Antibody variants against the 20 kDa subunit of the transport protein particle

The surface covered by this antibody lay where a helix met a strand and its adjoining loop on the transport protein particle 20 kDa subunit of Schizosaccharomyces pombe. It presented aromatic and aliphatic side chains, several charged groups and a stretch of exposed backbone.

Target sequence: MTAYAAIIGTKDNPVYELEMGPINEKLDRSLNSHLNQFIVHSSLDIVDQLQWTSNAFYMKTIDQFHEMYISAYVTPSNMRFMLLHQNQSADNIKLFFQELHELYIKTLMSPFYQPNQPIRSQAFDLKVRSIARRYL

The binder was an antibody Fv, made of the variable domains of a heavy chain (HC) and a light chain (LC).

Starting design: VH: QVQLVQSGAEVKKPGASVKVSCKGSGYTLENATMHWVRQAPGQRLEWIGEINLSNGNARYNQKFKGRVTLTVDISASTAYMELSSLRSEDTAVYYCARSNHVGRFFNIWGQGTLVTVSS VL: DVVMTQSPLSLPVTPGEPASISCRSSQSLLYPYGYNFLNWYLQKPGQSPQLLIYGALFRASGVPDRFSGSGSGTDFTLKISRVEAEDVGVYYCMQSLQLPRTFGQGTKVEIK

A model of the two together, with the target as the first chain:
């Protein structure tokens, strides 16, 4: 299974990143990571345009890059959840984003977390990996 | 999978217009960009313009200064290129090609349409 | 306009030998996160162009491993490790960062 998930802050800054398998097995890890980052950050313009034409948080697949698909979910505070995936079911992707959103909200409730800052919690990372294995 | 099939060859006189169609099959034209590229005999490939297949917004090579119009009929899965005020130097093979929004590489090409402009 | 310059323009090769084609752009094609908007196409005799390499480095689906791309910024190279008879045709580099999108002159590869 190959997927890349990211939480992008309101200043287009990465808040959290998860890579599950390489996008291209013939590339080294650094090139795969750069390609994932390029795809996700380049898609933010599309996401920002689409949110003005829809009331839904979950956006369908917004682009296809080679054999991977890009899906997005935008919170009311304009945090962008991005997923690069192998054409997983739309229902499963929506459930993944909804559970990720709930987990993010719990992180916001911590008095030690400053909004829009990187999430470095190992517990958060393990929970996101668990949600990803369930739905993706 | 996805294929692009273009309309047939055209012979035109100088000053006329030509409209080339590009029909997608096997899947949707949505969530992509359609490009138009031409190749005069013995010359390099030349980009004419592009149209966003989701919203119909087009962008053009300024070289064609208002002589070209790109349109799309989403319900028919067909993109069109109209070139007006034809000149003999417009004689070329005209290609349509599809790209994604992000990486902008032309991974699917039509078979080409020869347009001959002669007096 | 971004000018794309290929060399050589003609490349006779013996089957089994390597081949190398250079492409230079008048402006950097490098985008954040290390992606270059540089693509390579092959136009076989009598055919439409077909994508070989995107993002300077990445083989398109179905393209044999003997094709590889390298370079960044303004200098790019396409290599064929062992030329086969089916590889004849004209190779084009293209930049897709700036409008208008622009192609190189082409490099004609032929068996000698």
């Amino acid at each position: 299974m190959t997927a890349y998930a990211a939480i992008i802050g309101t200043k287009d800054n990465p808040v959290y990143e998860l890579e599950m398998g390489p996008i291209n097995e013939k590339l080294d890890r650094s090139l795969n990571s750069h390609l994932n980052q390029f795809i996700v950050h380049s898609s933010l313009d599309i996401v920002d345009q689409l949110q003005w034409t829809s009331n839904a948080f979950y956006m369908k697949t917004i682009d296809q890059f080679h054999e991977m698909y890009i899906s997005a979910y935008v919170t009311p505070s304009n945090m962008r959840f991005m997923l690069l995936h192998q054409n997983q079911s739309a229902d499963n992707i929506k459930l993944f984003f909804q559970e990720l959103h709930e987990l993010y909200i719990k992180t916001l409730m911590s008095p030690f977390y400053q909004p829009n800052q990187p999430i470095r919690s190992q517990a958060f990372d393990l929970k996101v990996r668990s949600i990803a294995r369930r739905y993706l | 999978q996805v294929q692009l099939v273009q309309s047939g060859a055209e012979v035109k006189k100088p000053g006329a217009s030509v409209k080339v169609s590009c029909k997608g099959s096997g899947y949707t034209l949505e969530n992509a960009t359609m490009h138009w590229v031409r190749q005069a005999p013995g010359q390099r490939l030349e980009w004419i313009g592009e149209i966003n297949l989701s919203n119909g917004n087009a962008r053009y090579n300024q070289k064609f200064k208002g002589r070209v119009t790109l349109t799309v009929d989403i319900s028919a899965s067909t993109a069109y290129m109209e070139l007006s005020s034809l000149r003999s130097e417009d004689t070329a093979v005209y290609y349509c090609a599809r790209s994604n929004h992000v990486g902008r590489f032309f991974n699917i090409w039509g078979q080409g349409t020869l347009v001959t402009v002669s007096s | 306009d971004v000018v794309m310059t290929q060399s050589p323009l003609s490349l006779p090769v013996t089957p089994g030998e390597p081949a190398s084609i250079s492409c230079r752009s008048s402006q950097s094609l490098l985008y954040p996160y290390g992606y270059n908007f540089l693509n390579w196409y092959l136009q076989k005799p009598g055919q439409s162009p077909q994508l070989l390499i995107y993002g300077a480095l990445f083989r398109a689906s179905g393209v044999p491993d003997r094709f590889s791309g390298s370079g960044s910024g303004t200098d790019f190279t396409l290599k064929i490790s062992r030329v086969e008879a089916e590889d004849v045709g004209v190779y084009y580099c293209m930049q897709s960062l700036q409008l208008p999108r622009t192609f190189g002159q082409g490099t004609k590869v032929e068996i000698k």

Residues are numbered sequentially along each chain, without an antibody numbering scheme. Every structure and every effect on binding was a computational prediction, and none was measured.

In the starting model, aromatic residues of CDR-L1 gathered around target Phe38. HC Val102, in CDR-H3, rested against target Phe38, Ile39 and Phe65, and the backbone of HC His101 and Val102 hydrogen-bonded to target Asp63. LC Asp65 formed a salt bridge with target Lys26.

Candidate 1. LC Tyr33→Ser, Tyr54→Ile and Arg59→Tyr were made together. LC Tyr33, in CDR-L1, had lain against target Gln37, Phe38 and His41, and framework LC Tyr54 against target Phe65 and His66. LC Arg59, in CDR-L2, had sat near the similarly charged target Lys26. With these mutations, the binder was predicted to bind far less tightly than the starting design. It could not be placed reliably, so no contacts explained the loss.

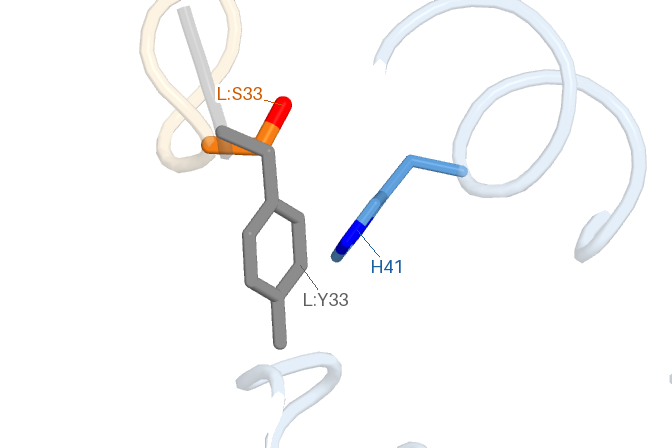
LC Tyr33→Ser is shown near target His41, with the old binder laid onto the new pose, the old side chain gray, the new one orange and the target blue. Here and below, any dashes link polar atoms that lie close in one sampled model; a bond that most other predictions lack is treated as absent in the text.

Candidate 2. LC Tyr33→Leu and Tyr54→Lys replaced the rings that had met the target helix and target Phe65 and His66, respectively. Once they were introduced, the computed interaction weakened greatly. The binding geometry was uncertain, and neither mutation could be blamed alone.

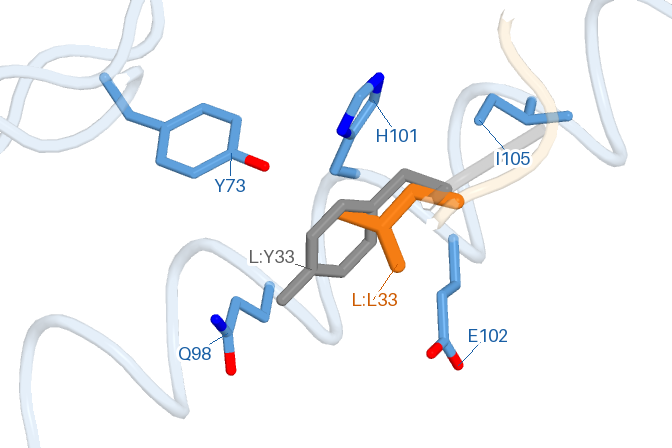
LC Tyr33→Leu is shown with target Tyr73, Gln98, His101, Glu102 and Ile105, the old binder superimposed on the new pose.

Candidate 3. LC Leu30→Val and Tyr35→Phe both fell in CDR-L1. The leucine had made no lasting contact, whereas the tyrosine had touched target Leu35, Phe38 and Phe65. The pair sharply decreased predicted affinity. LC Val30 remained out of contact, and LC Phe35 kept target Leu35 and Phe38 but lost Phe65. New contacts from HC Asn31 and Asn100 to the target strand did not compensate. Removing the hydroxyl may have unseated the ring, although the valine could also have disturbed the loop.

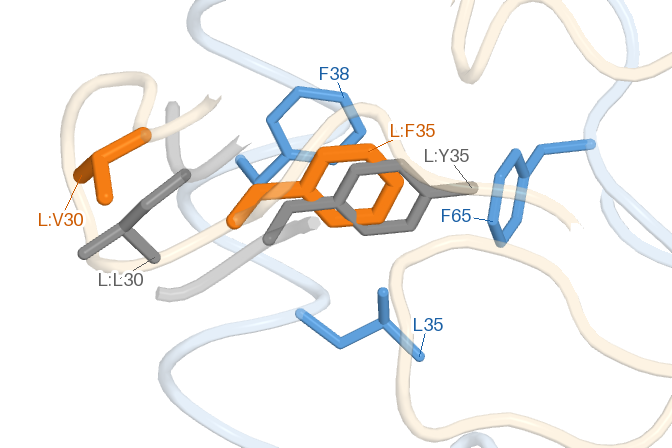
LC Tyr35→Phe and Leu30→Val are shown with target Leu35, Phe38 and Phe65.

Candidate 4. HC His101→Arg changed a CDR-H3 residue that had leaned on target Ile46 while its backbone bonded to target Asp63. Modelled binding fell far below that of the best design so far, and no dependable pose emerged. The long, charged arginine plausibly fitted poorly where a compact ring had met a hydrophobic side chain.

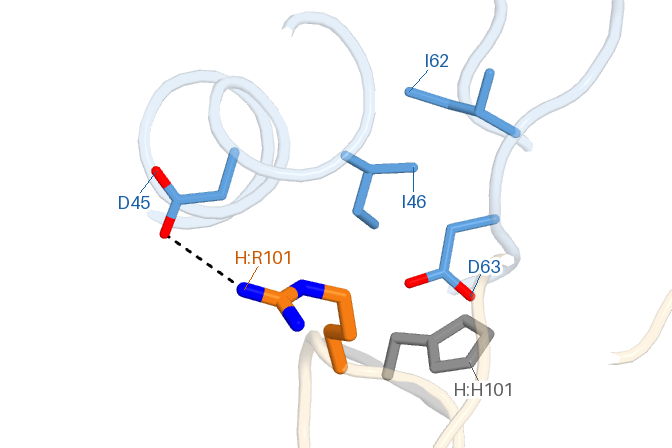
HC His101→Arg is shown among target Asp45, Ile46, Ile62 and Asp63.

Candidate 5. LC Pro32→Thr was paired with LC Tyr35→Ile in CDR-L1. The proline had grazed target Phe38, and the tyrosine had spanned target Leu35, Phe38 and Phe65. The result was a large loss of predicted affinity. No trustworthy contacts were available, but a looser loop and the loss of a broad aromatic face were both possible causes.

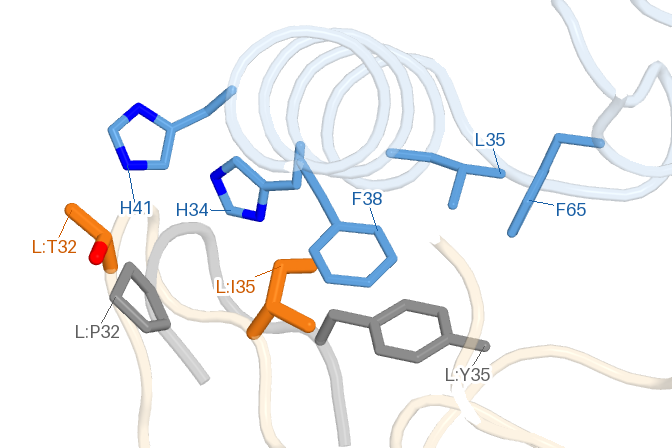
LC Tyr35→Ile and Pro32→Thr are shown with target His34, Leu35, Phe38, His41 and Phe65.

Candidate 6. LC Phe37→Val in CDR-L1 accompanied LC Ser61→Tyr in CDR-L2. The phenylalanine had pressed against target Phe38, while the serine had only brushed target His66 and Glu67. With both mutations, the binder was expected to hold the target much less tightly. Its position was unresolved, so lost ring packing could not be distinguished from crowding by the new tyrosine.

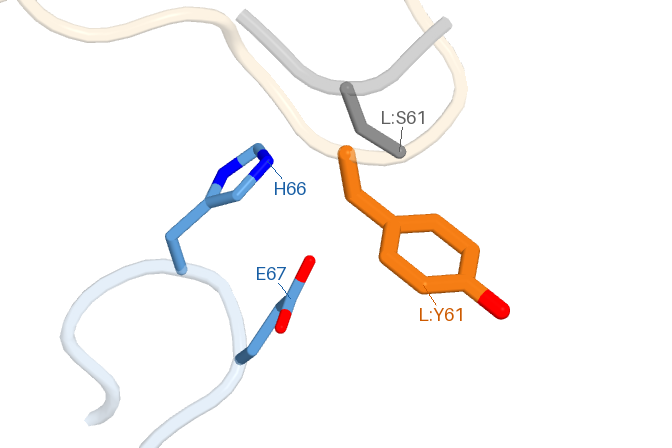
LC Ser61→Tyr is shown beside target His66 and Glu67.

Candidate 7. HC Phe105→Thr and LC Phe58→Thr exchanged two rings for small polar side chains. The first, in CDR-H3, had touched target Phe65, and the second, in CDR-L2, target Leu27 and Leu35. Once both were in place, the modelled interaction probably weakened. HC Thr105 only skimmed target His66 and LC Thr58 made no stable contact, although HC Asn31 reached target Ile46 and Asp63, and HC Asn100 settled against target Gln64. Threonine seemed too short to cover either hydrophobic patch.

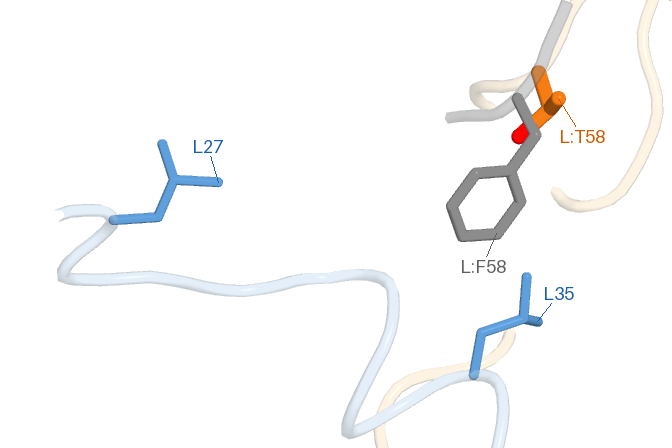
LC Phe58→Thr is shown with target Leu27 and Leu35.

Candidate 8. HC Asn31→Tyr, HC Asn100→Gly and LC Tyr35→Phe were combined. HC Asn31, in CDR-H1, had lightly touched target Thr61 and Asp63. HC Asn100, in CDR-H3, had bonded to the backbone of target Gln64, and LC Tyr35 had covered target Leu35, Phe38 and Phe65. The combination greatly decreased predicted affinity and left the pose uncertain. It shared LC Tyr35→Phe with candidate 3, which cast suspicion on that mutation without isolating it.

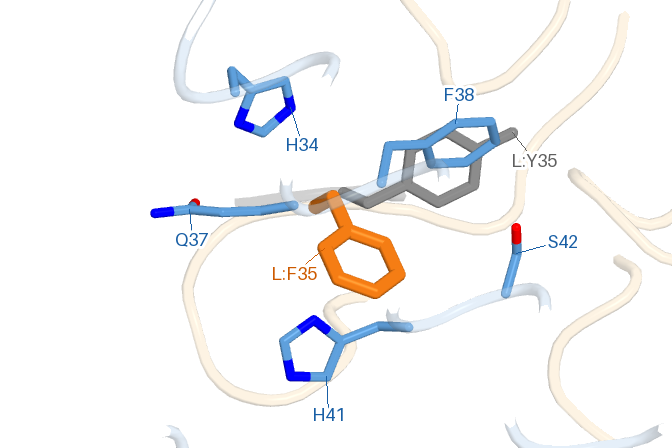
LC Tyr35→Phe is shown with target His34, Gln37, Phe38, His41 and Ser42, the old binder overlaid on the new pose.

Candidate 9. LC Tyr35→Trp alone enlarged the ring lying across target Leu35, Phe38 and Phe65. Computed binding went down against the best design so far, still the starting design. Tryptophan kept those partners, and contacts appeared elsewhere, including a salt bridge from HC Arg104 to target Asp45, but LC Phe58 lost target Leu35. The larger ring may have displaced its neighbours at a cost that the added contacts did not repay.

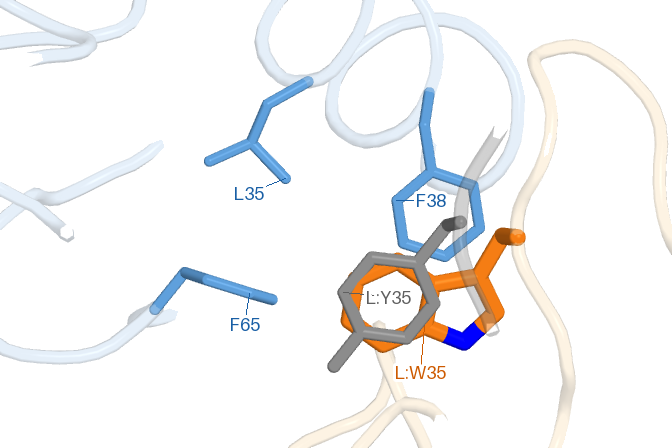
LC Tyr35→Trp is shown against target Leu35, Phe38 and Phe65.

Candidate 10. HC Asn31→Thr and LC Arg59→Ile replaced an asparagine at the fringe of target Thr61 and Asp63 and the arginine near target Lys26. Predicted affinity was about level, and neither mutation was kept. HC Thr31 met target Ile46 and hydrogen-bonded to the backbone of target Ile62, while LC Ile59 grazed target His66. The contacts did not explain why a new bond and the removal of a like charge brought no gain.

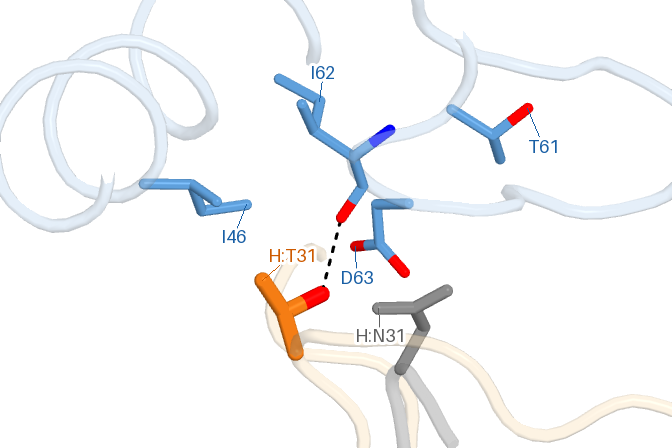
HC Asn31→Thr is shown with target Ile46, Thr61, Ile62 and Asp63.

Candidate 11. HC Ser54→His in CDR-H2 was joined by HC Phe105→Tyr. The serine had lacked a regular partner, and the phenylalanine had rested on target Phe65. With these mutations, the binder was predicted to bind more tightly, and it became the best design so far. HC His54 reached target Leu50, while HC Tyr105 retained the ring contact and added a hydrogen bond to the backbone of target His66. Tyrosine seemed suited to a site offering an aromatic face beside a peptide group, though either mutation could have supplied the gain.

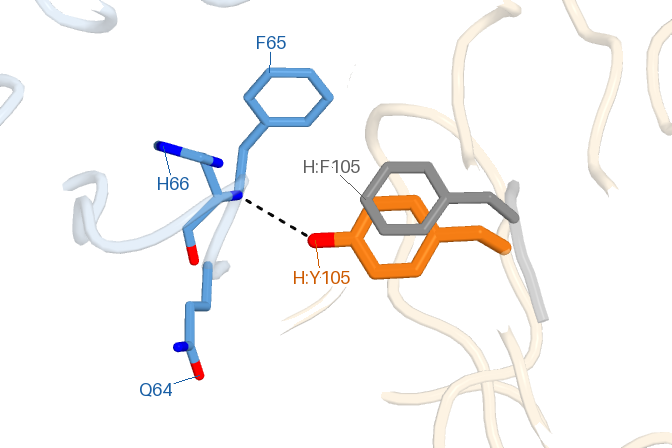
HC Phe105→Tyr is shown with target Gln64, Phe65 and His66.

Candidate 12. HC Glu30→Thr and Asn31→Gly, both in CDR-H1, were added to candidate 11 along with LC Phe58→Leu. The glutamate had made no persistent contact, the asparagine had brushed target Leu50, Thr61 and Ile62, and the phenylalanine had covered target Leu27 and Leu35. Once they were introduced, the computed interaction strengthened, and all three were carried forward. HC Thr30 nestled against target Ile46, Leu50 and Ile62, and both it and HC Gly31 formed main-chain hydrogen bonds with the backbone of target Ile62. LC Leu58 kept the old partners and added target Phe65. LC Tyr35 regained target Leu35, while HC His54 lost target Leu50. Smaller side chains may have let CDR-H1 approach the strand, but their contribution was not separated from that of the leucine.

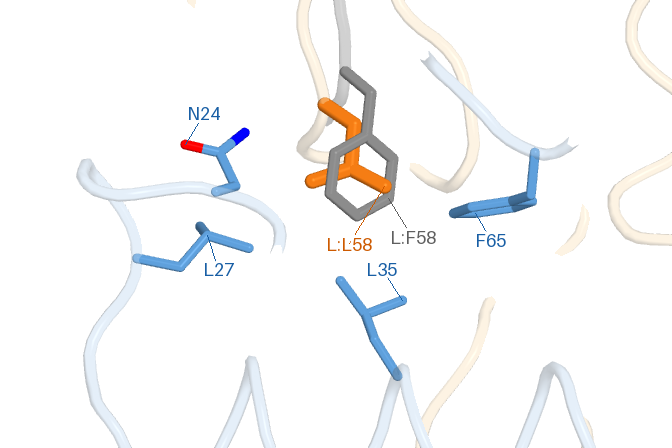
LC Phe58→Leu is shown with target Asn24, Leu27, Leu35 and Phe65.

Candidate 13. LC Tyr54→Ser shortened a framework residue that, in candidate 12, had touched target Phe65 and hydrogen-bonded to target His66. The change slightly increased predicted affinity and was retained. Serine gave up the ring contact but kept the hydrogen bond, and HC Tyr105 and LC Leu58 closed against target His66. A small hydroxyl-bearing residue apparently left its neighbours more room to pack.

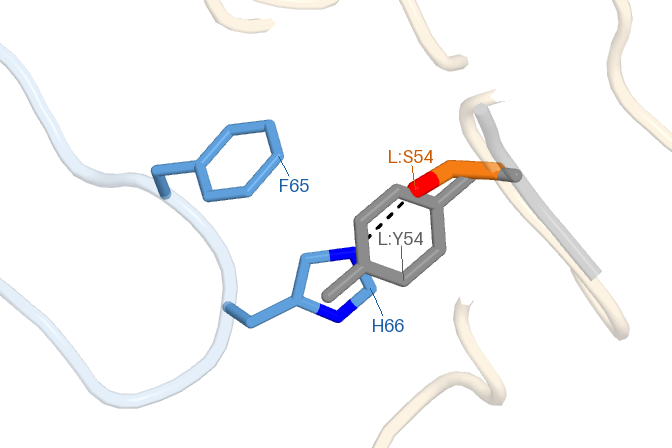
LC Tyr54→Ser is shown beside target Phe65 and His66.

Candidate 14. LC Tyr33→Thr and Arg59→Val replaced the ring lying along target Gln37, Phe38 and His41 and the positive charge near target Lys26. Modelled binding went down relative to candidate 13. LC Thr33 reached only target Phe38, and LC Val59 had no consistent partner. Farther away, HC Leu29 lost target Gln64, and HC Thr30 traded its packing against target Ile46 and Ile62 for a hydrogen bond to the latter's backbone. Reduced coverage of the helix was a likely cause, consistent with candidates 1 and 2, although LC Tyr33 was never changed alone.

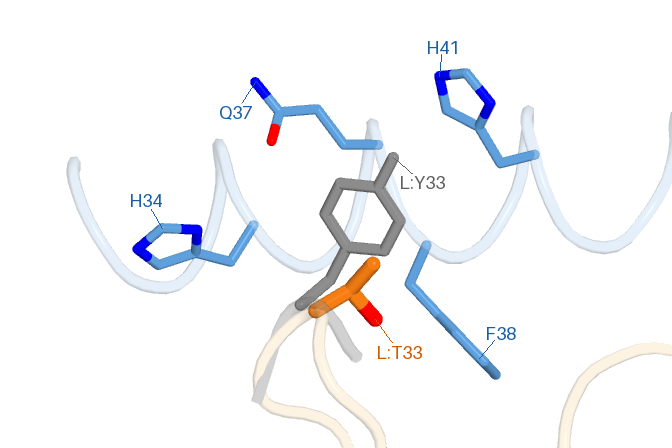
LC Tyr33→Thr is shown with target His34, Gln37, Phe38 and His41.

Candidate 15. HC Ala32→Val in CDR-H1 was combined with HC Asn100→Gly. The alanine had made no sustained contact, and the asparagine had bonded to the backbone of target Gln64. Predicted affinity roughly matched that of candidate 13, and the mutations were not kept. HC Val32 stayed out of contact, HC Gly100 merely grazed target Asp63, and HC Leu29 and Thr30 rearranged their contacts around target Ile62. The asparagine's bond therefore seemed dispensable in this setting.

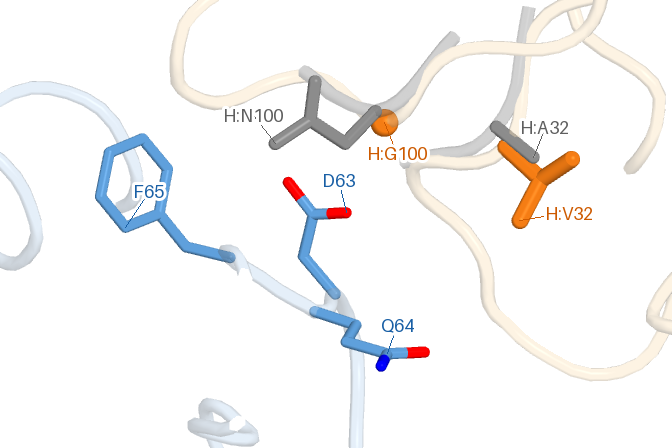
HC Asn100→Gly and Ala32→Val are shown with target Asp63, Gln64 and Phe65.

Candidate 13 was the best design overall. It carried HC Glu30→Thr, Asn31→Gly, Ser54→His and Phe105→Tyr, together with LC Tyr54→Ser and Phe58→Leu. Its interface was modelled with confidence, and its predicted binding was far better than that of the starting design.

Final design: VH: QVQLVQSGAEVKKPGASVKVSCKGSGYTLTGATMHWVRQAPGQRLEWIGEINLHNGNARYNQKFKGRVTLTVDISASTAYMELSSLRSEDTAVYYCARSNHVGRYFNIWGQGTLVTVSS VL: DVVMTQSPLSLPVTPGEPASISCRSSQSLLYPYGYNFLNWYLQKPGQSPQLLISGALLRASGVPDRFSGSGSGTDFTLKISRVEAEDVGVYYCMQSLQLPRTFGQGTKVEIK

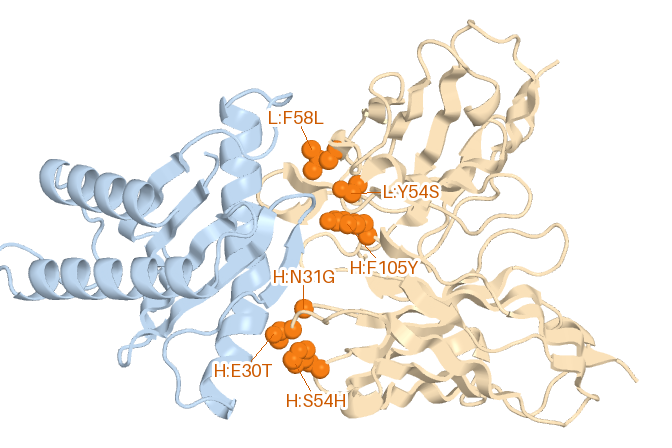
The whole final complex is shown with the target pale blue, the binder pale orange and the side chains that differ from the start as orange spheres.

The predictions favored a binder that enclosed target Phe38 and Phe65 in closely fitted hydrophobic side chains. LC Tyr31, Tyr33, Tyr35 and Phe37 supplied rings around the first, HC Val102 bridged the two, and LC Leu58 linked the second to target Leu27 and Leu35. Near target His66, the preferred arrangement paired a hydrogen-bonding aromatic residue at HC 105 with a small polar one at LC 54.

Along the target strand, the predictions favored backbone hydrogen bonds, from compact HC Thr30 and Gly31 to target Ile62 and from HC His101 and Val102 to target Asp63, with HC Leu29 packed alongside. They most directly disfavored arginine at HC 101 and tryptophan at LC 35. Combined mutations also argued against other replacements of LC Tyr35, against losing the rings at LC 33 and 37 and, more tentatively, against threonine at HC 105 and LC 58. No candidate that removed the charge at LC 59 improved predicted binding, and extra contacts alone were a poor guide to which design fared better.